# A nanobody against an Enterobacterales acyl carrier protein

The surface this nanobody covers on its target, an acyl carrier protein from Enterobacterales, is formed by short helices and their neighbouring loops. It mixes leucines and aromatic rings with several acidic side chains, an arginine and a glutamine. All structures and changes in binding described here are predictions, not measurements.

Target sequence: MDVFLMADRDFEKEVIDYLMERYPIRSHWFKPGYKQITKDWTLNDDFRLVPEDAEDMLLDVFTHFNIDYSDMDTRNYIEYEYPFWQKKPEIEIKPLTVAMIIESAKAGRWLYD

Starting nanobody: QVQLVESGGGLVQAGDSLRLSCAASGRTFSFYSMGWFRQAPGKERERVASINVPSGSTDYADSVKGRFTISRDNAKRTLYLQMNTLKPEDTAVYYCAAQTLLNRFYWGQGTQVTVSS

Structure prediction before any mutation:
Amino acid sequence: MDVFLMADRDFEKEVIDYLMERYPIRSHWFKPGYKQITKDWTLNDDFRLVPEDAEDMLLDVFTHFNIDYSDMDTRNYIEYEYPFWQKKPEIEIKPLTVAMIIESAKAGRWLYD
Amino acid sequence: QVQLVESGGGLVQAGDSLRLSCAASGRTFSFYSMGWFRQAPGKERERVASINVPSGSTDYADSVKGRFTISRDNAKRTLYLQMNTLKPEDTAVYYCAAQTLLNRFYWGQGTQVTVSS
Repeated sequence: MDVFLMADRDFEKEVIDYLMERYPIRSHWFKPGYKQITKDWTLNDDFRLVPEDAEDMLLDVFTHFNIDYSDMDTRNYIEYEYPFWQKKPEIEIKPLTVAMIIESAKAGRWLYD
Repeated sequence: QVQLVESGGGLVQAGDSLRLSCAASGRTFSFYSMGWFRQAPGKERERVASINVPSGSTDYADSVKGRFTISRDNAKRTLYLQMNTLKPEDTAVYYCAAQTLLNRFYWGQGTQVTVSS
């Protein structure tokens, strides 16, 4: 009984609240209000950040929630721009959802690739 | 936000070996490439050795092939340059460099290597 109550964190609430505080997306340009971030939101389709800002958001969130990202390959999730003299890798961009961040926060490490 | 710090330079005799280290610090994801460059007095900075981080592929300037070895320790975020059979013409300031996936280059402040006859 007490084990289930001890240090029980609501990671879904914590992650979504953190994202709402720091990375809000306005509902309307002409009046106050922000879209509600949900578990189904993706990095590329909902936040829609340029690569630099996407990296900054992920580093901020992962550091804040103590998510070990040492095994993460961000090329799977962020469409980087490559100079013409560099060979563009053949990598299919995968969705990165808020749910994936939540599950990784629970685990203390990035779970996907 | 990324800092590179070289160490291991010094004064040595021709034929000696020396190992340079470059420690990377700061908030970042994995680098795309890392390398060693050098600049001798009155000359332009030249690439000595480089490593592609994802593939592990290495490349060397012709003047150092067979004598220098670049390597990386992922766990410590450290780049190395093993320099064997040093010659007076290897005398230079050696710089560590790293390229991020955002196409940004970071340079260390350099470490002096002097090879006397």

Numbering runs sequentially along each chain and follows no antibody scheme. At the start, the binder's CDR1 places F29 among target residues E55, L58, L59, F62, Y69 and T74. In CDR2, P54 rests on target R75. In CDR3, L101 and L102 meet target Y80, and R104 pairs with target E52. Each trial mutates the baseline, meaning the best design so far, and is compared with it.

## Trial 1: T28Y

Binder T28, in CDR1, only grazes target L59 and Y69. With tyrosine in its place, predicted binding is essentially unchanged, and the baseline stays.

The new ring grazes the same two residues, while neighbouring F29 picks up target M72. The extra bulk seems to fit without adding much in this setting.

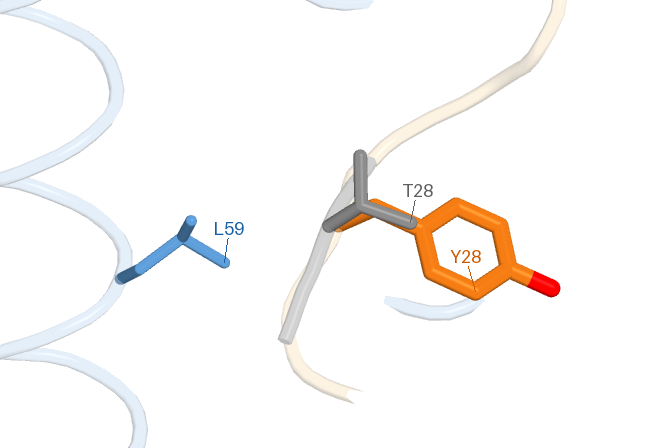
T28Y beside target L59, with the old side chain in gray, the new one in orange and the target in blue. Throughout, dashed lines are the polar contacts of just the one model drawn; the text counts only contacts that most of the models share.

## Trial 2: N103Q

In CDR3, N103 lies against P83 in a target loop. The glutamine variant is expected to be a stronger binder and becomes the baseline.

Q103 keeps that contact and hydrogen bonds to target Q86, probably because an extra methylene brings its amide within reach. Other shifts may contribute: binder R27 forms salt bridges with target E55 and D56, and L101 meets target Y82, although P54 loosens from target R75.

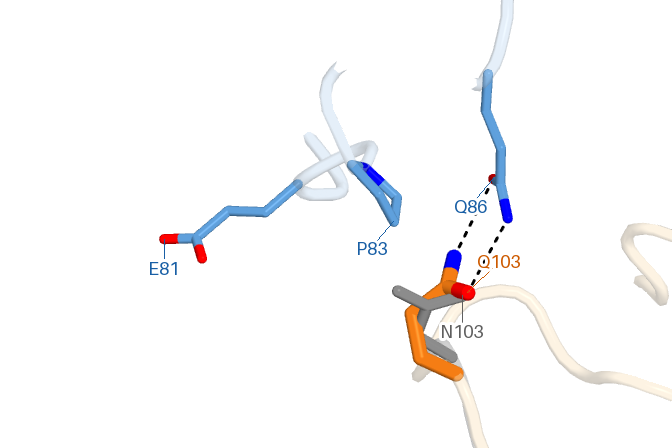
N103Q with target E81, P83 and Q86.

## Trial 3: R27K, P54F and Q99R

Binder R27 lies against target E55 and forms salt bridges with E55 and D56. P54 now only brushes target R75, as Q99 in CDR3 does target Q86. The three mutations together give a predicted gain and are all carried forward.

K27 preserves both salt bridges and also rests on target L59. F54 presses against target D73 and R75, while R99 remains peripheral and binder Y32 loses a contact with target Y82. An aromatic ring against arginine is a plausible source of the gain, but this trial cannot apportion credit.

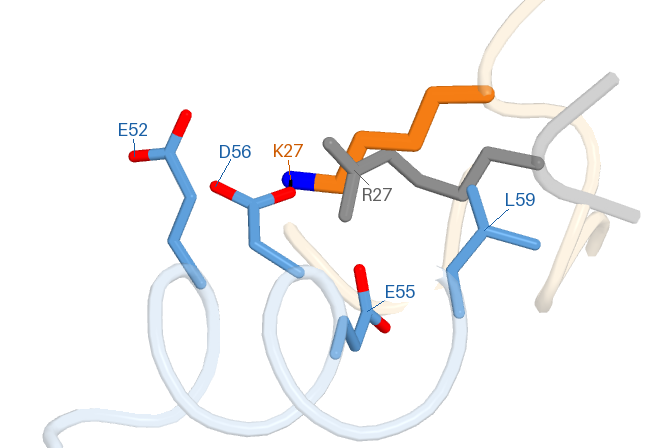
R27K with target E52, E55, D56 and L59.

## Trial 4: S30Y

Binder S30 follows F29 in CDR1 and has only a glancing contact with target E55. Predicted binding is much weaker with tyrosine here, so serine stays.

The model finds no reliable placement for the variant, leaving no new contacts to read. A large ring may crowd the space beside the target helix or disturb the shape of CDR1.

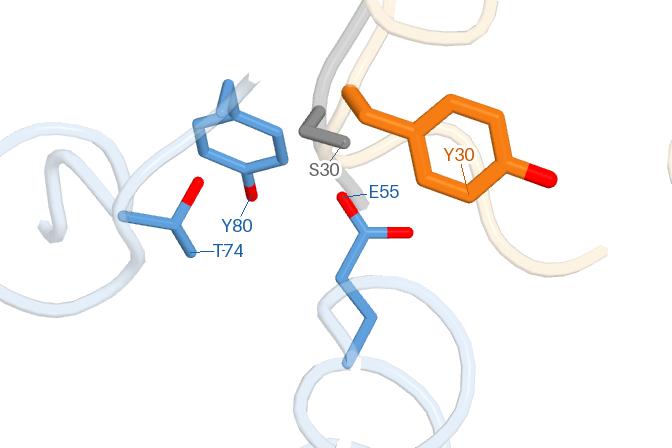
S30Y overlaid on the baseline pose, with target E55, T74 and Y80.

## Trial 5: Y32L and R104K

Binder Y32, in CDR1, skims target Q86, and R104 forms a salt bridge with E52 on a target helix. The double mutant is more likely to bind, by the model, and takes over as the baseline.

L32 still skims Q86, and K104 keeps the salt bridge, so either basic residue can pair with this glutamate. The contacts explain neither the gain nor which mutation supplies it.

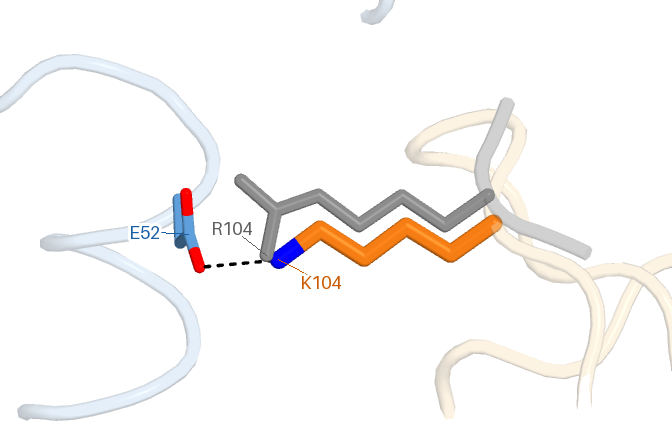
R104K beside target E52.

## Trial 6: G26M and K27H

Binder G26 sits at the CDR1 edge, just touching target L59 and Y69. K27 rests on target E55 and L59, with salt bridges to E55 and D56. The pair brings a large predicted loss and is discarded.

No dependable complex emerges. Histidine is shorter than lysine and mostly neutral, so it would probably give up the salt bridges. Replacing glycine may also restrict the loop's backbone, and either effect could be responsible.

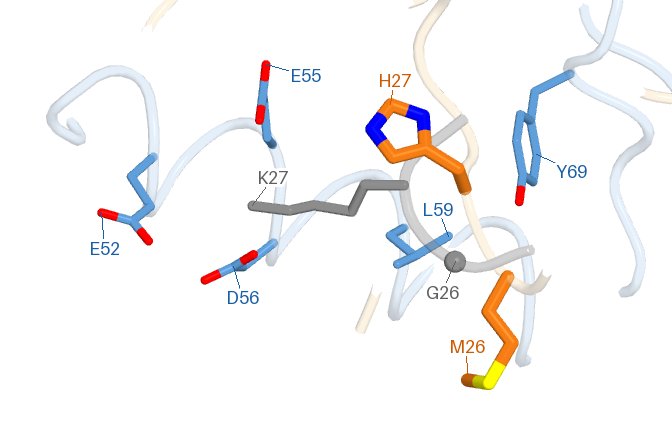
K27H and G26M overlaid on the baseline pose, with target E52, E55, D56, L59 and Y69.

## Trial 7: T28Y

The mutation from trial 1 returns on a baseline in which T28 brushes only target Y69. This time predicted binding is stronger, and Y28 is kept.

The tyrosine itself touches target L59 and Y69 only lightly. Next door, however, F29 regains target L58 and F62 and adds M72, while K27 loses its contact with target E55 and both salt bridges. CDR1 appears to trade exposed charge pairs for deeper burial of F29. The contrast with trial 1 suggests that a mutation's value depends on the rest of the binder.

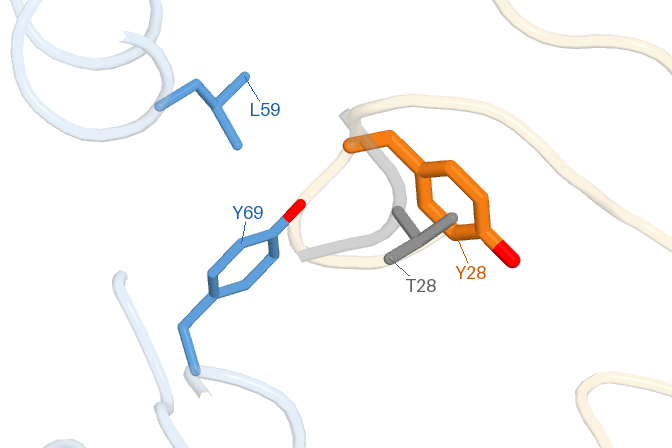
T28Y with target L59 and Y69.

## Trial 8: K27E, R99K and L102A

Binder K27 now only skirts target L59, T63 and Y69, and R99 grazes target Q86. L102 is closely surrounded by target P51, E52, E55 and Y80. This variant is expected to be a much weaker binder, and the baseline is unchanged.

Its position on the target is uncertain. Alanine would remove most of the packing that L102 supplies, and E27 would bring a negative charge toward an acidic helix. Both are plausible causes, though none of the three mutations is isolated.

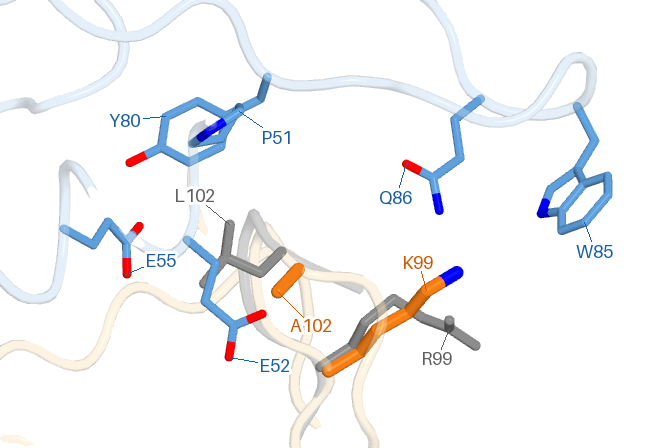
L102A and R99K overlaid on the baseline pose, with target P51, E52, E55, Y80, W85 and Q86.

## Trial 9: L32P and L101W

Binder L32 makes little contact beyond a brush with target Q86, whereas L101 nestles against target R75 and Y80. With both mutated, the nanobody is far less likely to bind, by the model, and neither change is kept.

The prediction settles on no convincing pose. Tryptophan may be too large for the leucine's space, and proline could distort the end of CDR1 by constraining the backbone and removing an amide hydrogen.

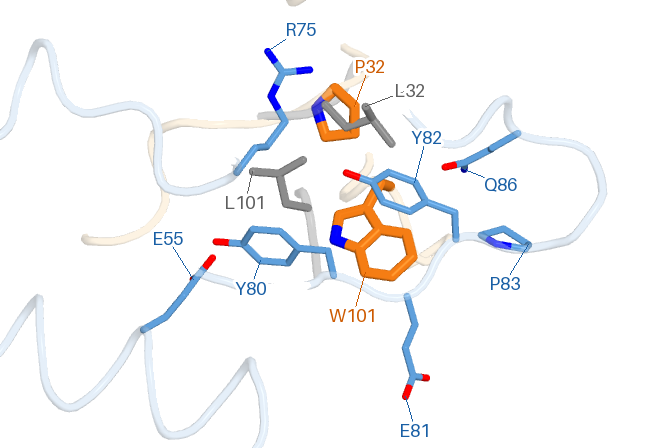
L101W and L32P overlaid on the baseline pose, with target E55, R75, Y80, E81, Y82, P83 and Q86.

## Trial 10: K27R, F54V and L101V

Binder K27 lies loosely by target L59, T63 and Y69. F54 and L101 both contact target R75, and L101 also meets Y80. The result is a large predicted loss, so the baseline stands.

The model cannot place this variant with confidence. Two short, branched valines may leave too little surface against R75 and Y80, though the share of each mutation is unknown.

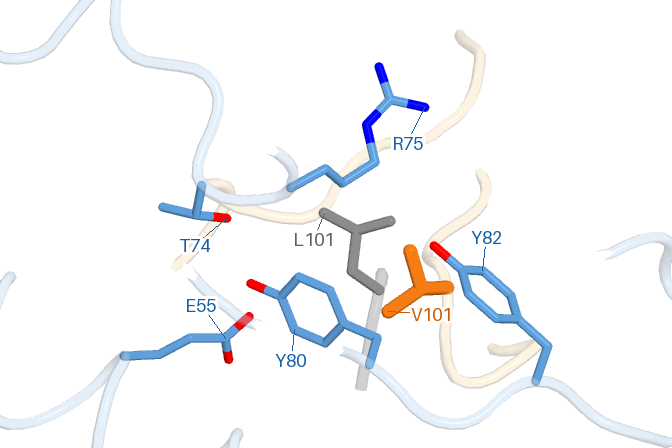
L101V with target E55, T74, R75, Y80 and Y82.

## Trial 11: Y28A, F29W and Q103L

Binder Y28 grazes target L59 and Y69, while F29 fills the pocket lined by target E55, L58, L59, F62, Y69, M72 and T74. Q103 rests on target P83 and hydrogen bonds to Q86. Predicted binding is far weaker, and all three mutations are dropped.

There is no trustworthy structure to inspect. Tryptophan may overfill the pocket, alanine removes the ring that helped in trial 7, and leucine cannot make the side-chain hydrogen bond. Any of these could contribute.

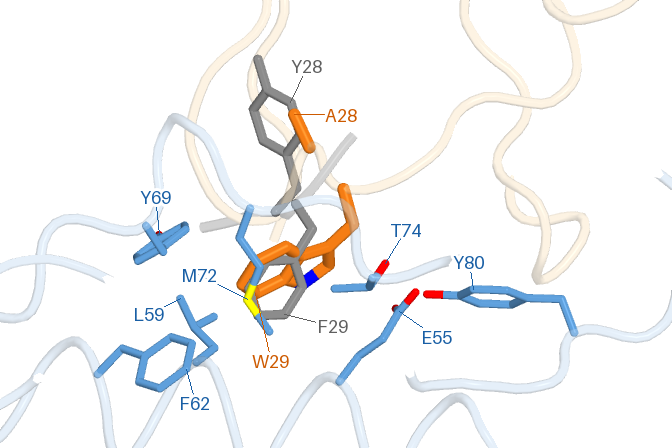
F29W and Y28A with target E55, L59, F62, Y69, M72, T74 and Y80.

## Trial 12: K27R and F54P

These mutations restore two starting residues, replacing K27, loosely beside target L59, T63 and Y69, and F54, against target R75. The variant is expected to be a weaker binder and is not adopted.

R27 brushes target L59, D60 and T63 without recovering its earlier salt bridges. P54 still contacts R75, but its small ring probably covers the arginine less well. The two effects cannot be separated here.

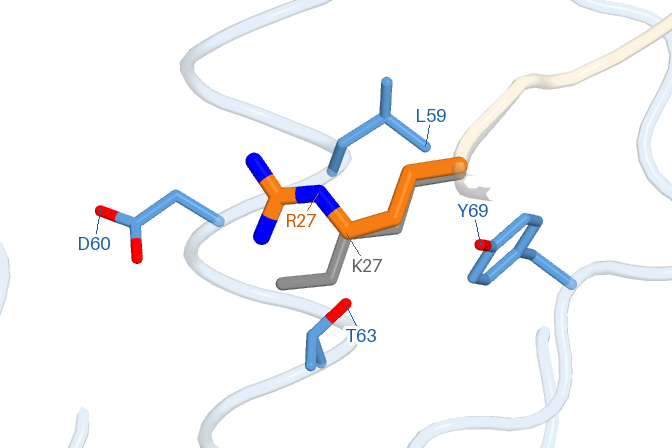
K27R with target L59, D60, T63 and Y69.

## Trial 13: F54I

Only F54, the CDR2 residue resting on target R75, changes. Isoleucine makes the nanobody less likely to bind, by the model, so phenylalanine remains.

I54 still lies against R75, which suggests that hydrophobic contact alone does not match the ring. A flat aromatic face can form a cation–π interaction with arginine, and an aliphatic side chain cannot.

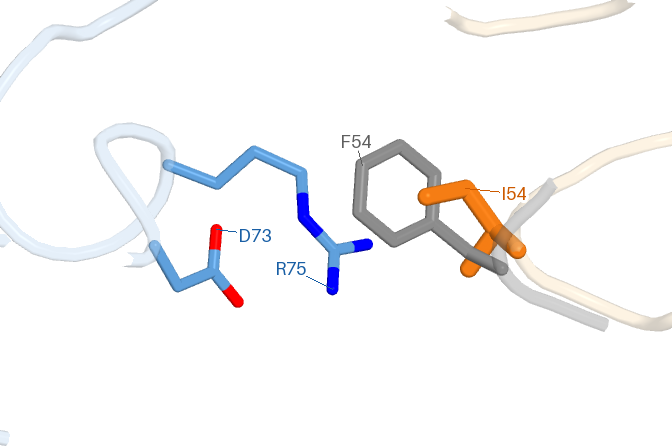
F54I with target D73 and R75.

## Trial 14: F54P

Proline again replaces F54 against target R75, this time with K27 left in place. Predicted binding is weaker, and the baseline holds.

P54 makes only slight contact with R75. This mutation is enough to cause a loss by itself, so trial 12 need not implicate R27. Together with isoleucine, it supports a preference for phenylalanine's aromatic face.

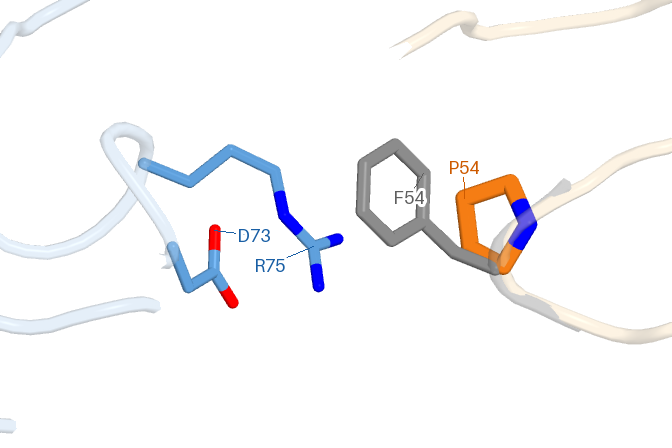
F54P with target D73 and R75.

## Trial 15: K27F

Binder K27 has only marginal contacts with target L59, T63 and Y69. Phenylalanine here produces a large predicted loss and is set aside.

No credible pose is found, and lysine's sparse contacts do not explain why. A long, flexible, positive side chain may suit the nearby acidic surface, or a rigid ring may upset CDR1. That would also fit the retained pose with arginine in trial 12 and the losses in variants carrying histidine or glutamate.

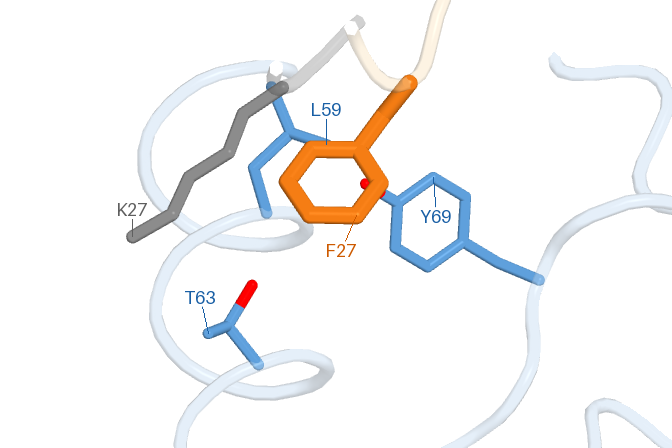
K27F overlaid on the baseline pose, with target L59, T63 and Y69.

## Trial 16: F29D and F54W

Binder F29 occupies the largely hydrophobic pocket around target L58, L59, F62, Y69 and M72, and F54 lies on target R75. The double mutant is expected to be a far weaker binder and is not kept.

The complex is again poorly defined. Aspartate would leave the pocket underfilled and bury a negative charge near target E55, making it the likelier cause. Tryptophan at position 54 is not tested alone, so its effect remains open.

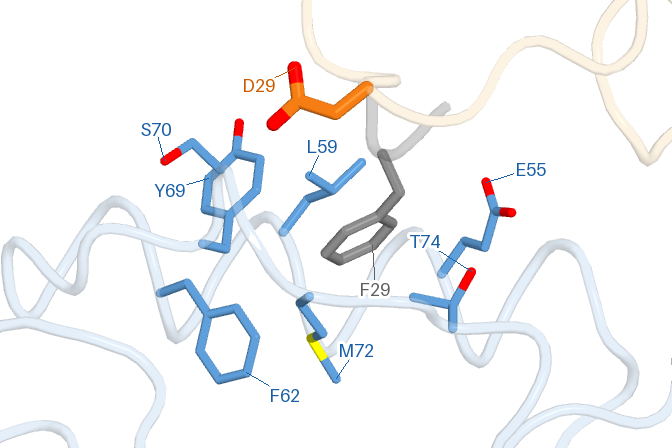
F29D overlaid on the baseline pose, with target E55, L59, F62, Y69, S70, M72 and T74.

## The best design and what the target favors

The best design is the baseline from trial 7, carrying R27K, T28Y, Y32L, P54F, Q99R, N103Q and R104K. Its predicted binding is much stronger than the starting nanobody's, though the modelled interface is only moderately confident.

Final nanobody: QVQLVESGGGLVQAGDSLRLSCAASGKYFSFLSMGWFRQAPGKERERVASINVFSGSTDYADSVKGRFTISRDNAKRTLYLQMNTLKPEDTAVYYCAARTLLQKFYWGQGTQVTVSS

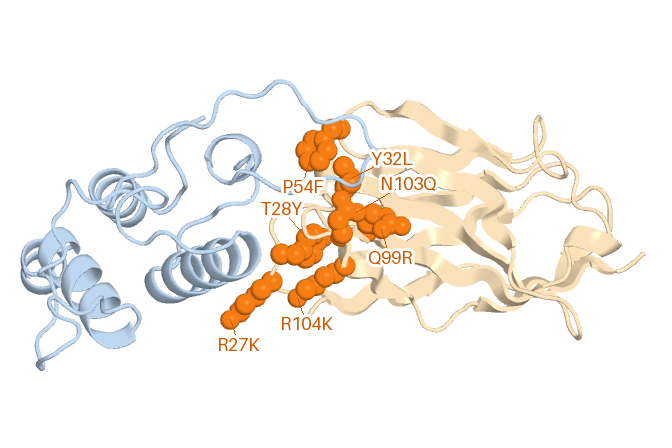
The whole final complex, with the target in pale blue, the binder in pale orange and side chains that differ from the start as orange spheres.

The predictions favor a binder anchored by F29 in the target's hydrophobic pocket, with Y28 beside it apparently helping it settle. They favor phenylalanine over isoleucine or proline at binder position 54, facing target R75. In CDR3, the interface rests on leucines at 101 and 102 around target Y80, a glutamine at 103 that reaches target Q86, and a positive residue at 104 for target E52. The support for keeping F29 and both leucines comes from their contacts and from combined mutations only.

Light contact does not make a position free to change: the predictions favor keeping binder position 27 basic and position 30 small, and a ring at either brings a large predicted loss. With less certainty, they also argue against replacing G26, putting proline at 32, resizing the two leucines, or placing a larger ring or a charge in the pocket that F29 fills.